Designing a minibinder against VirS

The target is VirS, a helix-turn-helix transcriptional regulator from Microbulbifer. Its site is a broad, mostly helical surface on which hydrophobic patches lie among polar side chains and exposed backbone.

Target sequence: MNQIQPDQDSLSEDKPLQQARLSGDPNILDQLLAPPEATSFGIAARVIDVLEQRIGKASLAIRPVASDLSMSTRTLQRRLQEHNLSFAALRDHVRFRHAVHFLKDTALSVDGISRILDFSDRTSFTSAFKRWTGMSPTGYRRQVRQRF

The starting binder has 73 residues and four helices: MLTDYEKFIYIIFFIILTVGKENGEGEEVMRKFSKYGPKNLKEGILKYLKKKLKNKKFLKKFLKIYKKIFLKK

Predicted starting complex, target first:
């Protein structure tokens, strides 16, 4: 794990965010990937945090997630839309990362993964995974486990 | 529980994927990143962005979302 970040929670020293002038800068990659102050990630980070806590334990539907954030669904949707984001897209990205991990690094069945990720059924998970990767969950698992 | 840096890296990947989907490249982005696991996602992002930030259409869309999320006026 990266141990560099736990000590950098000072809001008054938010210079990377204020200095991030992104057009034309030759070090743009270093600036883009320098973490902003940890508490300044906005609504997207809060939604990711709630979804991560709920994986395998509770529903990933927007209403319960918004409730965890002390917001109505309309307020949550509005705040995400201000950033060209949608709740469904954020949830799909979190689901995608966990699906890849579960298929690569665990013995969980496809049906079990579907339940953990709160899909209505295995077919819904399989369709989403094919849309994301171009291959079935089973095909993906076989491919990544047989690489040299 | 994700560290704050891990959440930041997720959001960067999310921005890449969002822009890719807007450009009709969503499945290609997902497939390209499927070979980068949790331990090397940052490396995949660096490699991807090094090429893609030269594309003005991608850069404009990426920066628009990035600034709204991370850079306050």
């Amino acid at each position: 794990m990266n141990q560099i970040q736990p000590d950098q929670d000072s809001l008054s020293e938010d210079k990377p965010l204020q200095q991030a002038r992104l057009s034309g800068d030759p070090n743009i990659l270093d600036q883009l990937l320098a973490p902003p102050e940890a508490t300044s990630f906005g609504i997207a980070a809060r939604v990711i945090d709630v979804l991560e806590q709920r994986i395998g334990k509770a529903s990933l539907a927007i209403r319960p997630v918004a409730s965890d954030l002390s917001m109505s669904t309309r307020t949550l949707q509005r705040r995400l839309q201000e950033h060209n984001l949608s709740f469904a897209a954020l949830r799909d990205h979190v689901r995608f990362r966990h699906a890849v991990h579960f298929l690569k690094d665990t013995a969980l069945s496809v049906d079990g993964i579907s339940r953990i990720l709160d899909f209505s059924d295995r077919t819904s998970f399989t369709s989403a995974f094919k849309r994301w990767t171009g291959m079935s969950p089973t095909g993906y698992r076989r491919q990544v486990r047989q690489r040299f | 529980m994700l560290t704050d840096y891990e959440k930041f890296i997720y959001i960067i990947f999310f921005i890449i994927l969002t822009v890719g989907k807007e450009n009709g490249e969503g499945e290609e982005v997902m497939r390209k990143f499927s070979k980068y696991g949790p331990k090397n996602l940052k490396e995949g992002i660096l490699k991807y962005l090094k090429k893609k930030l030269k594309n003005k259409k991608f850069l404009k869309k990426f920066l628009k979302i990035y600034k709204k999320i991370f850079l306050k006026k």

The binder's first helix lies across target residues L33, F41, A44, A45, L90 and H93. Its second reaches the target's F96 and Y140, its third L29, and its fourth L32 and H83. Nothing here is measured: all structures and outcomes are computational predictions. Every change is made in the binder, and each round builds on the current lead, initially the starting design.

Round 1 combines I12R, F14T and L46W. Binder I12 touches target L33, F14 lies against the target's L85, A89, L90 and H93, and L46 meets its L29 and L33. Following these changes, the complex shows impaired predicted binding. No reliable pose emerges. Placing charge and polarity against hydrophobic surface is a plausible cause, though no single change can be blamed.

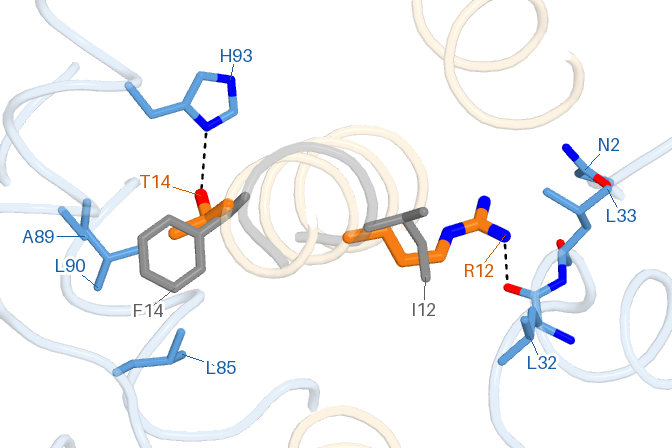
F14T and I12R near target L33, L85, L90 and H93, with old side chains gray, new ones orange and target residues blue. Only one of the repeated predictions is pictured each time, with dashes for its possible hydrogen bonds; only those that persist from model to model count as bonds in the text.

Round 2 tries F13K, K67L and K68E. F13 rests on target F96, K67 has no stable partner, and K68 hydrogen-bonds with target E82, H83 and N84. When introduced, the changes are predicted to impair binding. The binder's placement becomes uncertain, perhaps because aromatic packing and a polar network are disturbed together.

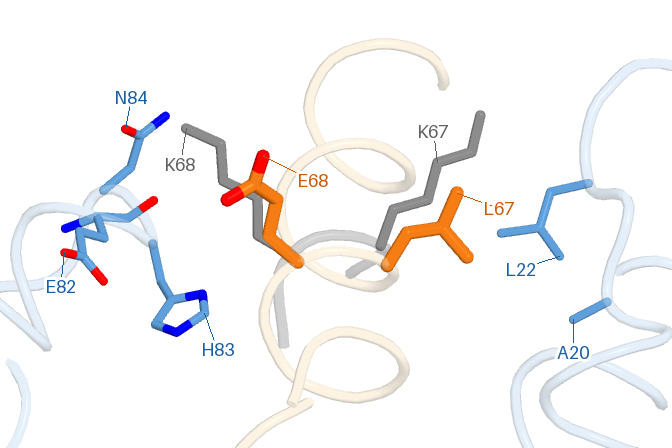
K68E and K67L, laid onto the earlier pose, near target E82, H83 and N84.

Round 3 makes I69N in the fourth helix, where isoleucine lies against target H83 and L85. The variant is expected to bind more readily, and becomes the current lead. Asparagine gives up L85, stays against H83 and hydrogen-bonds to its backbone. Exposed backbone offers polar groups that a hydrocarbon cannot satisfy, which probably favors the amide.

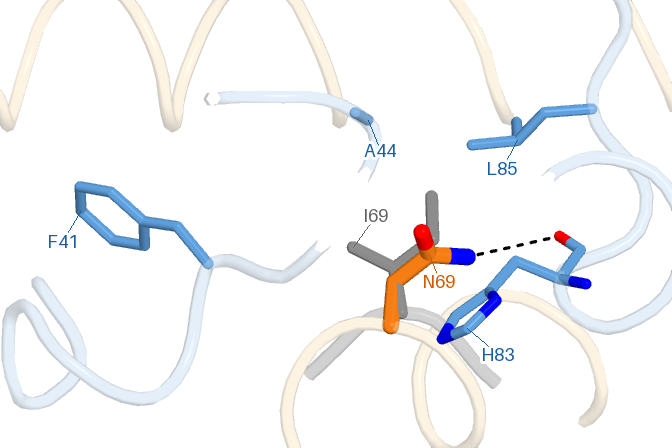
I69N beside target H83 and L85.

Round 4 brings F13R, K21L and Y66E. F13 now touches target H93, K21 has no lasting contact, and Y66 both leans on target L32 and hydrogen-bonds to its backbone. The computed verdict is far worse. No dependable pose remains to inspect, but exchanging two interface rings for charges likely sacrifices packing and adds a cost for shedding water.

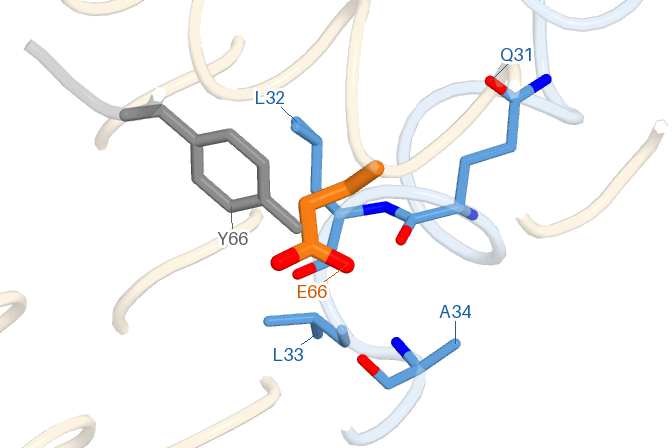
Y66E, laid onto the earlier pose, near target Q31, L32 and L33.

Round 5 pairs S34V with I65H. S34 grazes target F96 and T133, and I65 rests on target N84. After these changes, modelled binding is weaker. V34 reaches target K104 and Y140, H65 loses its hold, and the binder shifts, parting its K7 from target D49. The branched valine may fit poorly, or the lost isoleucine may matter more.

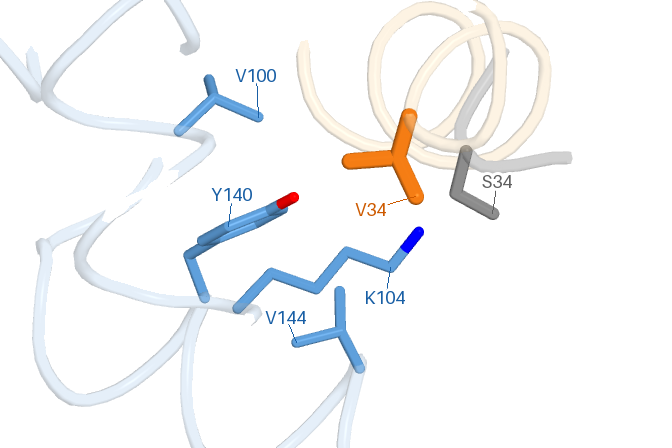
S34V near target V100, K104 and Y140, with the old binder laid onto the new pose.

Round 6 tests L2R, replacing a leucine that lies against target E52 just before the first helix. In this binder, the change impairs predicted binding. Although arginine could in principle pair with glutamate, no convincing complex forms. Nonpolar packing may be worth more here, or nearby target R97 may repel the new charge.

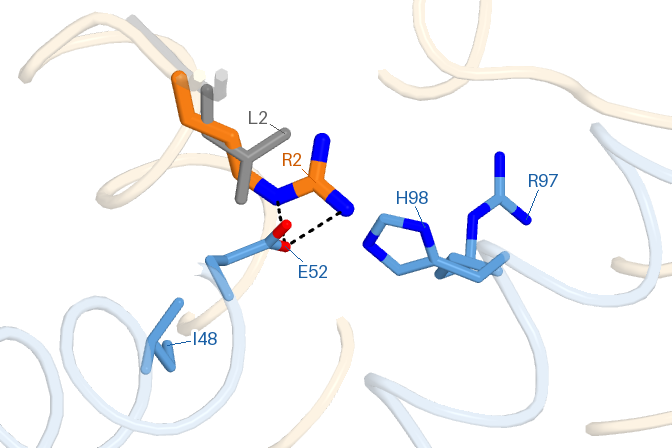
L2R near target I48, E52 and R97.

Round 7 combines F14V, E27Q and K35F. F14 touches target L85, A89 and L90, while E27 and K35 in the second helix have no steady partners. This variant is predicted to bind far more readily, and all three changes are carried forward. V14 fits against target L90 and H93. Q27 hydrogen-bonds to the backbone of target K130 and R131, and F35 covers target Y140, Q143 and V144. Fuller engagement of the second helix may explain the gain, although the contributions cannot be separated.

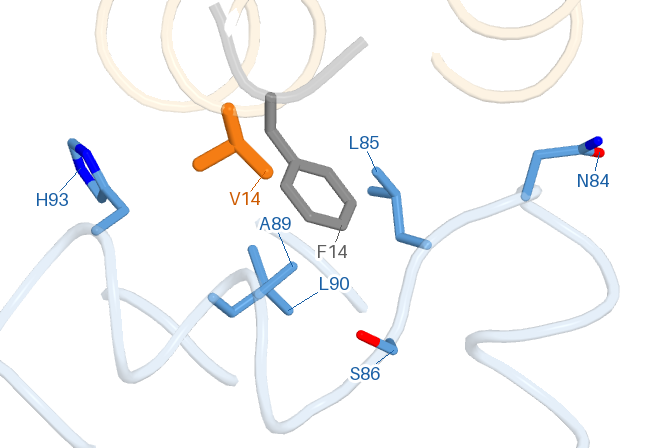
F14V among target L85, A89, L90 and H93.

Round 8 makes R31E and Y66F. R31 sits against target T133 and Y66 against target L32, each hydrogen-bonding to its partner's backbone. The prediction comes out worse. Both replacements keep the packing but lose the hydrogen bond, suggesting that at least one of these bonds is useful, or that glutamate suits this spot poorly.

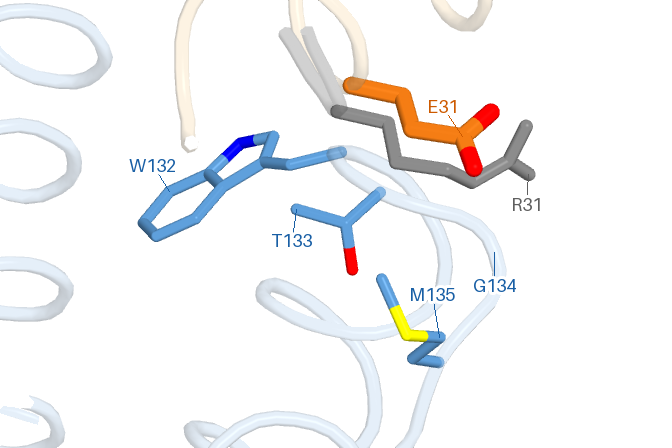
R31E beside target W132, T133, G134 and M135.

Round 9 tries M1R, R31A and I65L. M1 brushes target Q53, R31 bonds to the backbone of target T133, and I65 touches target N84 and L85. With these changes, the complex shows poorer computed binding. R1 finds no partner, A31 touches T133 without the bond, and L65 retains only N84. Several small losses may add up.

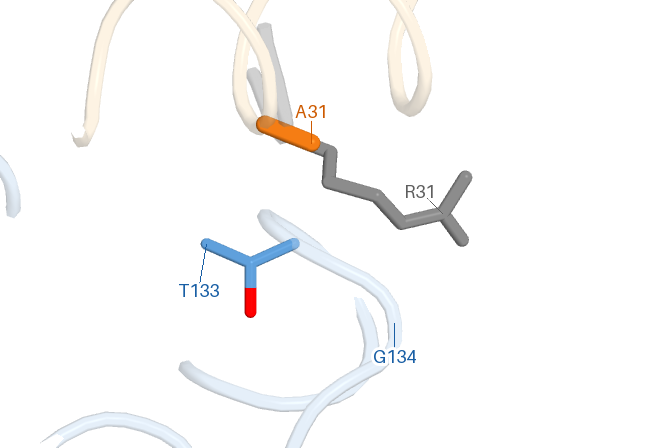
R31A beside target T133 and G134.

Round 10 introduces F35K, I65K and N69I. F35 covers the patch around target Y140, I65 meets target N84 and L85, and N69 bonds to the backbone of target H83. Together they greatly impair predicted binding. Neither lysine makes a firm contact, and I69 regains L85 at the expense of the hydrogen bond. Undoing round 3 probably accounts for part of the drop.

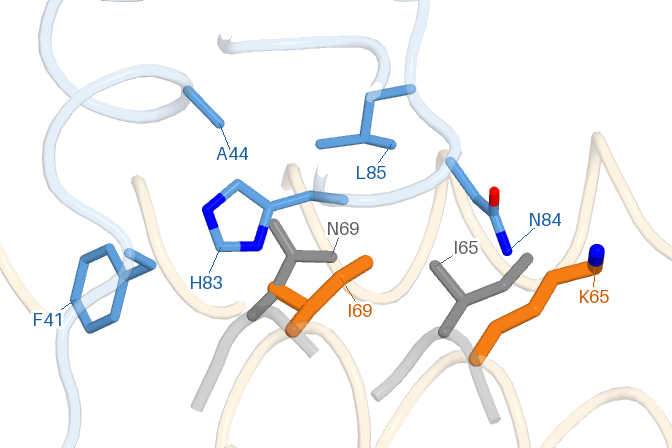
N69I and I65K near target H83, N84 and L85.

Round 11 couples S34A with F35K. S34 now lies against target F96 and Y140, and F35 against target Y140, Q143 and V144. The variant is expected to bind about as readily as the current lead, which stays. A34 preserves serine's contacts, including a hydrogen bond from its own backbone to Y140, while K35 disengages. Either the phenylalanine matters less than its contacts suggest, or alanine offsets its loss.

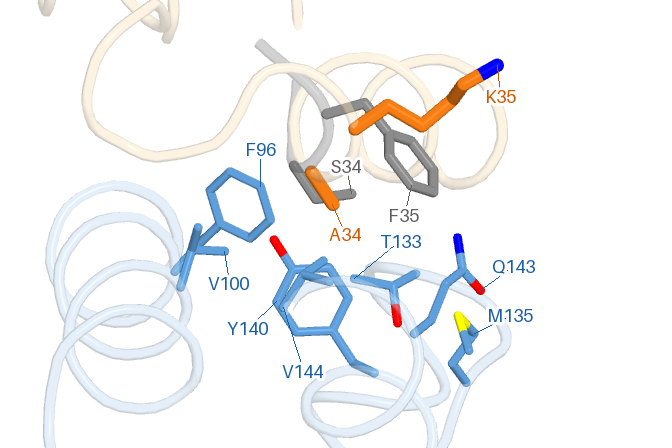
S34A and F35K near target F96, Y140, Q143 and V144.

Round 12 makes I11M, P38R and L41Y. I11 sits on target A44 and A45, and the other two have no regular contact. The computed result is worse. M11 keeps the same partners, R38 hydrogen-bonds to target H101, and Y41 skims target R97. Binder K7 and I12 lose touch with target A45 and L33, respectively, so the bulkier residues may unsettle the first helix.

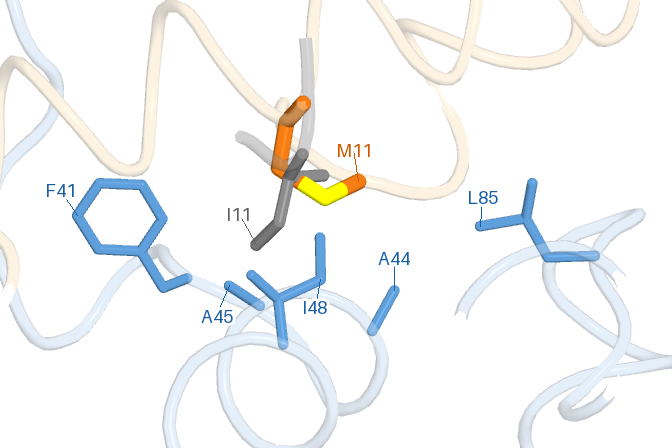
I11M among target F41, A44, A45 and I48.

Round 13 combines F35K, L46K and N69I. F35 lies on the target's Y140 patch, L46 on its L29 and L33, and N69 bonds to its H83 backbone. Following these changes, predicted binding is much weaker. K46 forms a salt bridge with target D30, but the aromatic packing and the H83 bond disappear. The two reversions shared with round 10 are the likeliest cause.

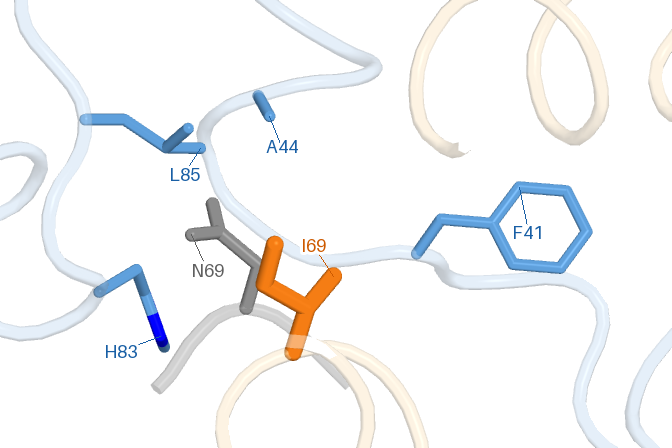
N69I near target F41, H83 and L85.

Round 14 pairs Y10S with L46K. Y10 touches target I48, H93 and R97, hydrogen-bonding to the last, and L46 touches target L29 and L33. The pair improves modelled binding and enters the current lead. S10 hydrogen-bonds to H93, while K46 keeps both leucine contacts and pairs with target D30. Lysine's hydrocarbon stem and charged tip may suit the edge of this hydrophobic patch, though serine could equally be responsible.

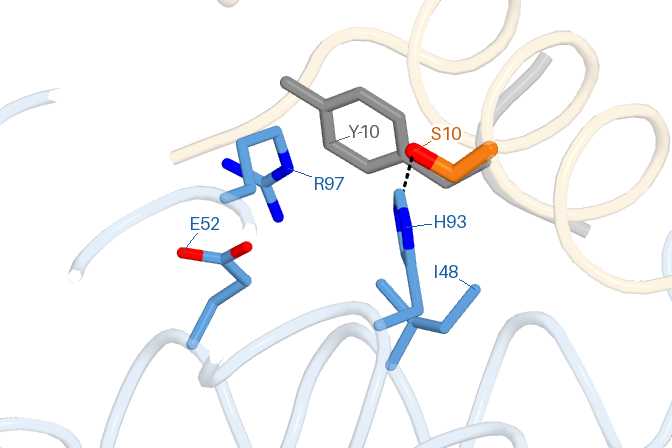
Y10S near target I48, H93 and R97.

Round 15 tries R31K and N69L. R31 now rests on target T133 and M135, and N69 still bonds to the backbone of target H83. The variant is predicted to bind less readily than the current lead. K31 keeps arginine's partners, whereas L69 trades the hydrogen bond for contact with target L85. This echoes isoleucine and points to position 69 as the probable cause.

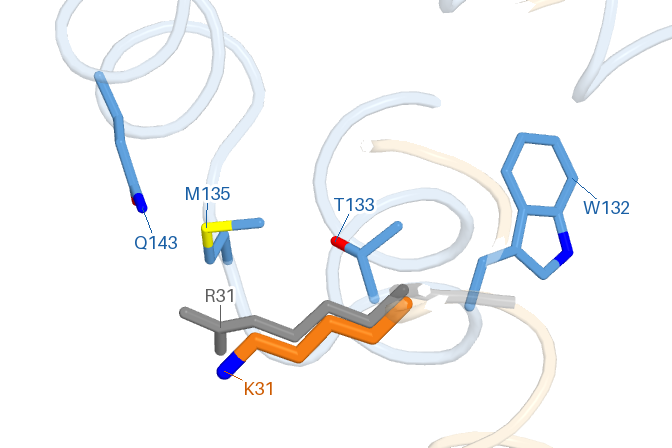
R31K beside target T133 and M135.

Round 16 tests L41E in the third helix, where leucine only grazes target H93. The prediction shows no real difference, and the change is not kept. Glutamate merely brushes target H93 and R97, forming no salt bridge, so the position appears peripheral.

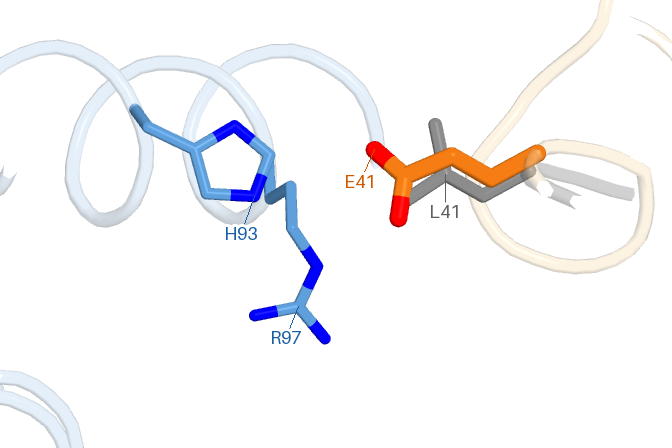
L41E near target H93 and R97.

Round 17 brings G20A, S34A and K39E. G20 and the loop residue K39 lack stable partners, while S34 meets target F96 and Y140. With these changes, the complex shows improved predicted binding, and the variant becomes the current lead. E39 forms a salt bridge with target K104, A34 keeps the existing contacts, and A20 stays off the interface. Both charge pairing and alanine's preference for helices could contribute.

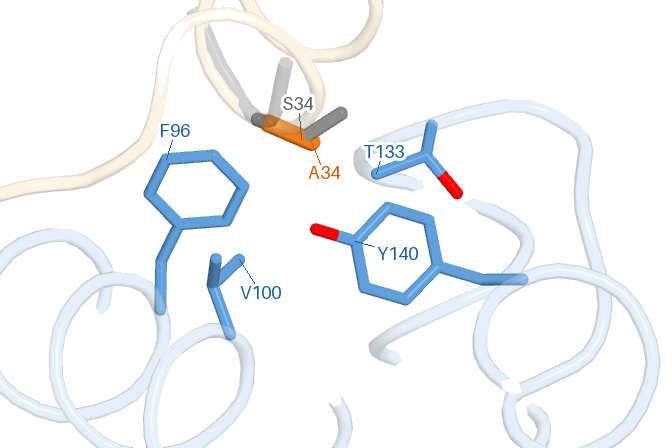
S34A among target F96, V100, T133 and Y140.

Round 18 makes I11V, shortening a side chain that touches target A44, A45 and I48. The change has essentially no effect on computed binding, and isoleucine stays. Valine loses I48 but keeps both alanines, which seems to be enough.

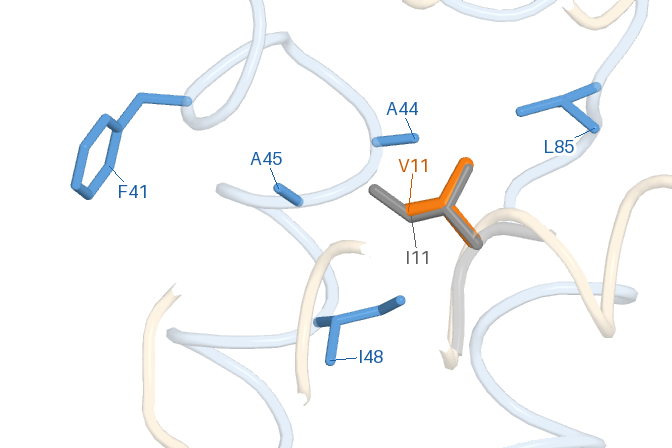
I11V beside target A44, A45 and I48.

The best design overall comes from round 17. It carries Y10S, F14V, G20A, E27Q, S34A, K35F, K39E, L46K and I69N, has a confidently modelled interface, and is predicted to bind far better than the start.

Final sequence: MLTDYEKFISIIFVIILTVAKENGEGQEVMRKFAFYGPENLKEGIKKYLKKKLKNKKFLKKFLKIYKKNFLKK

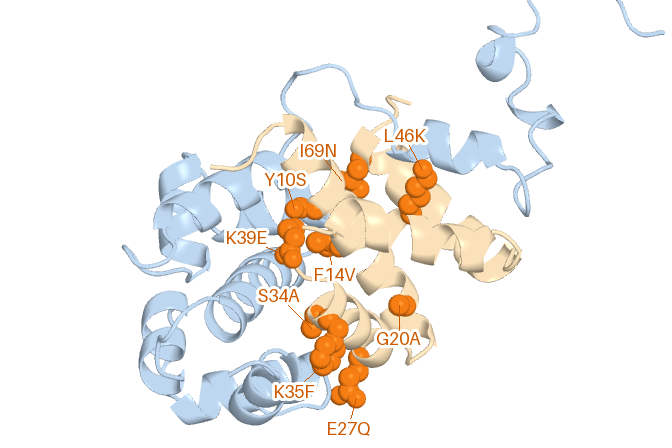
The final complex, with the target pale blue, the binder pale orange and the changed side chains as orange spheres.

Against VirS, the predictions favor a largely hydrophobic first helix. Binder F8 and I12 lie on target L33, isoleucine or valine at 11 on target A44 and A45, F13 on target H93 and F96, and a compact valine at 14 on target L90. Binder L2 against target E52 and Y66 against target L32 extend this footing. Some contacts, including those of F8, are never varied, so their importance is inferred from the structure alone.

Around that core, the predictions favor polar residues with definite partners. The clearest case is asparagine at 69, bonding to the backbone of target H83. Others succeed only as parts of combined changes: glutamine at 27 for the backbone of target K130 and R131, serine at 10 for target H93, glutamate at 39 for target K104, and lysine at 46, although its salt bridge does not persist in the final model. A small residue suits position 34. Phenylalanine at 35 covers target Y140, but its individual worth is uncertain.

The predictions disfavor arginine at 2 and isoleucine, probably also leucine, at 69. With less certainty, they argue against charges at 12, 13 and 66, valine at 34, and replacing binder R31, I65 or K68.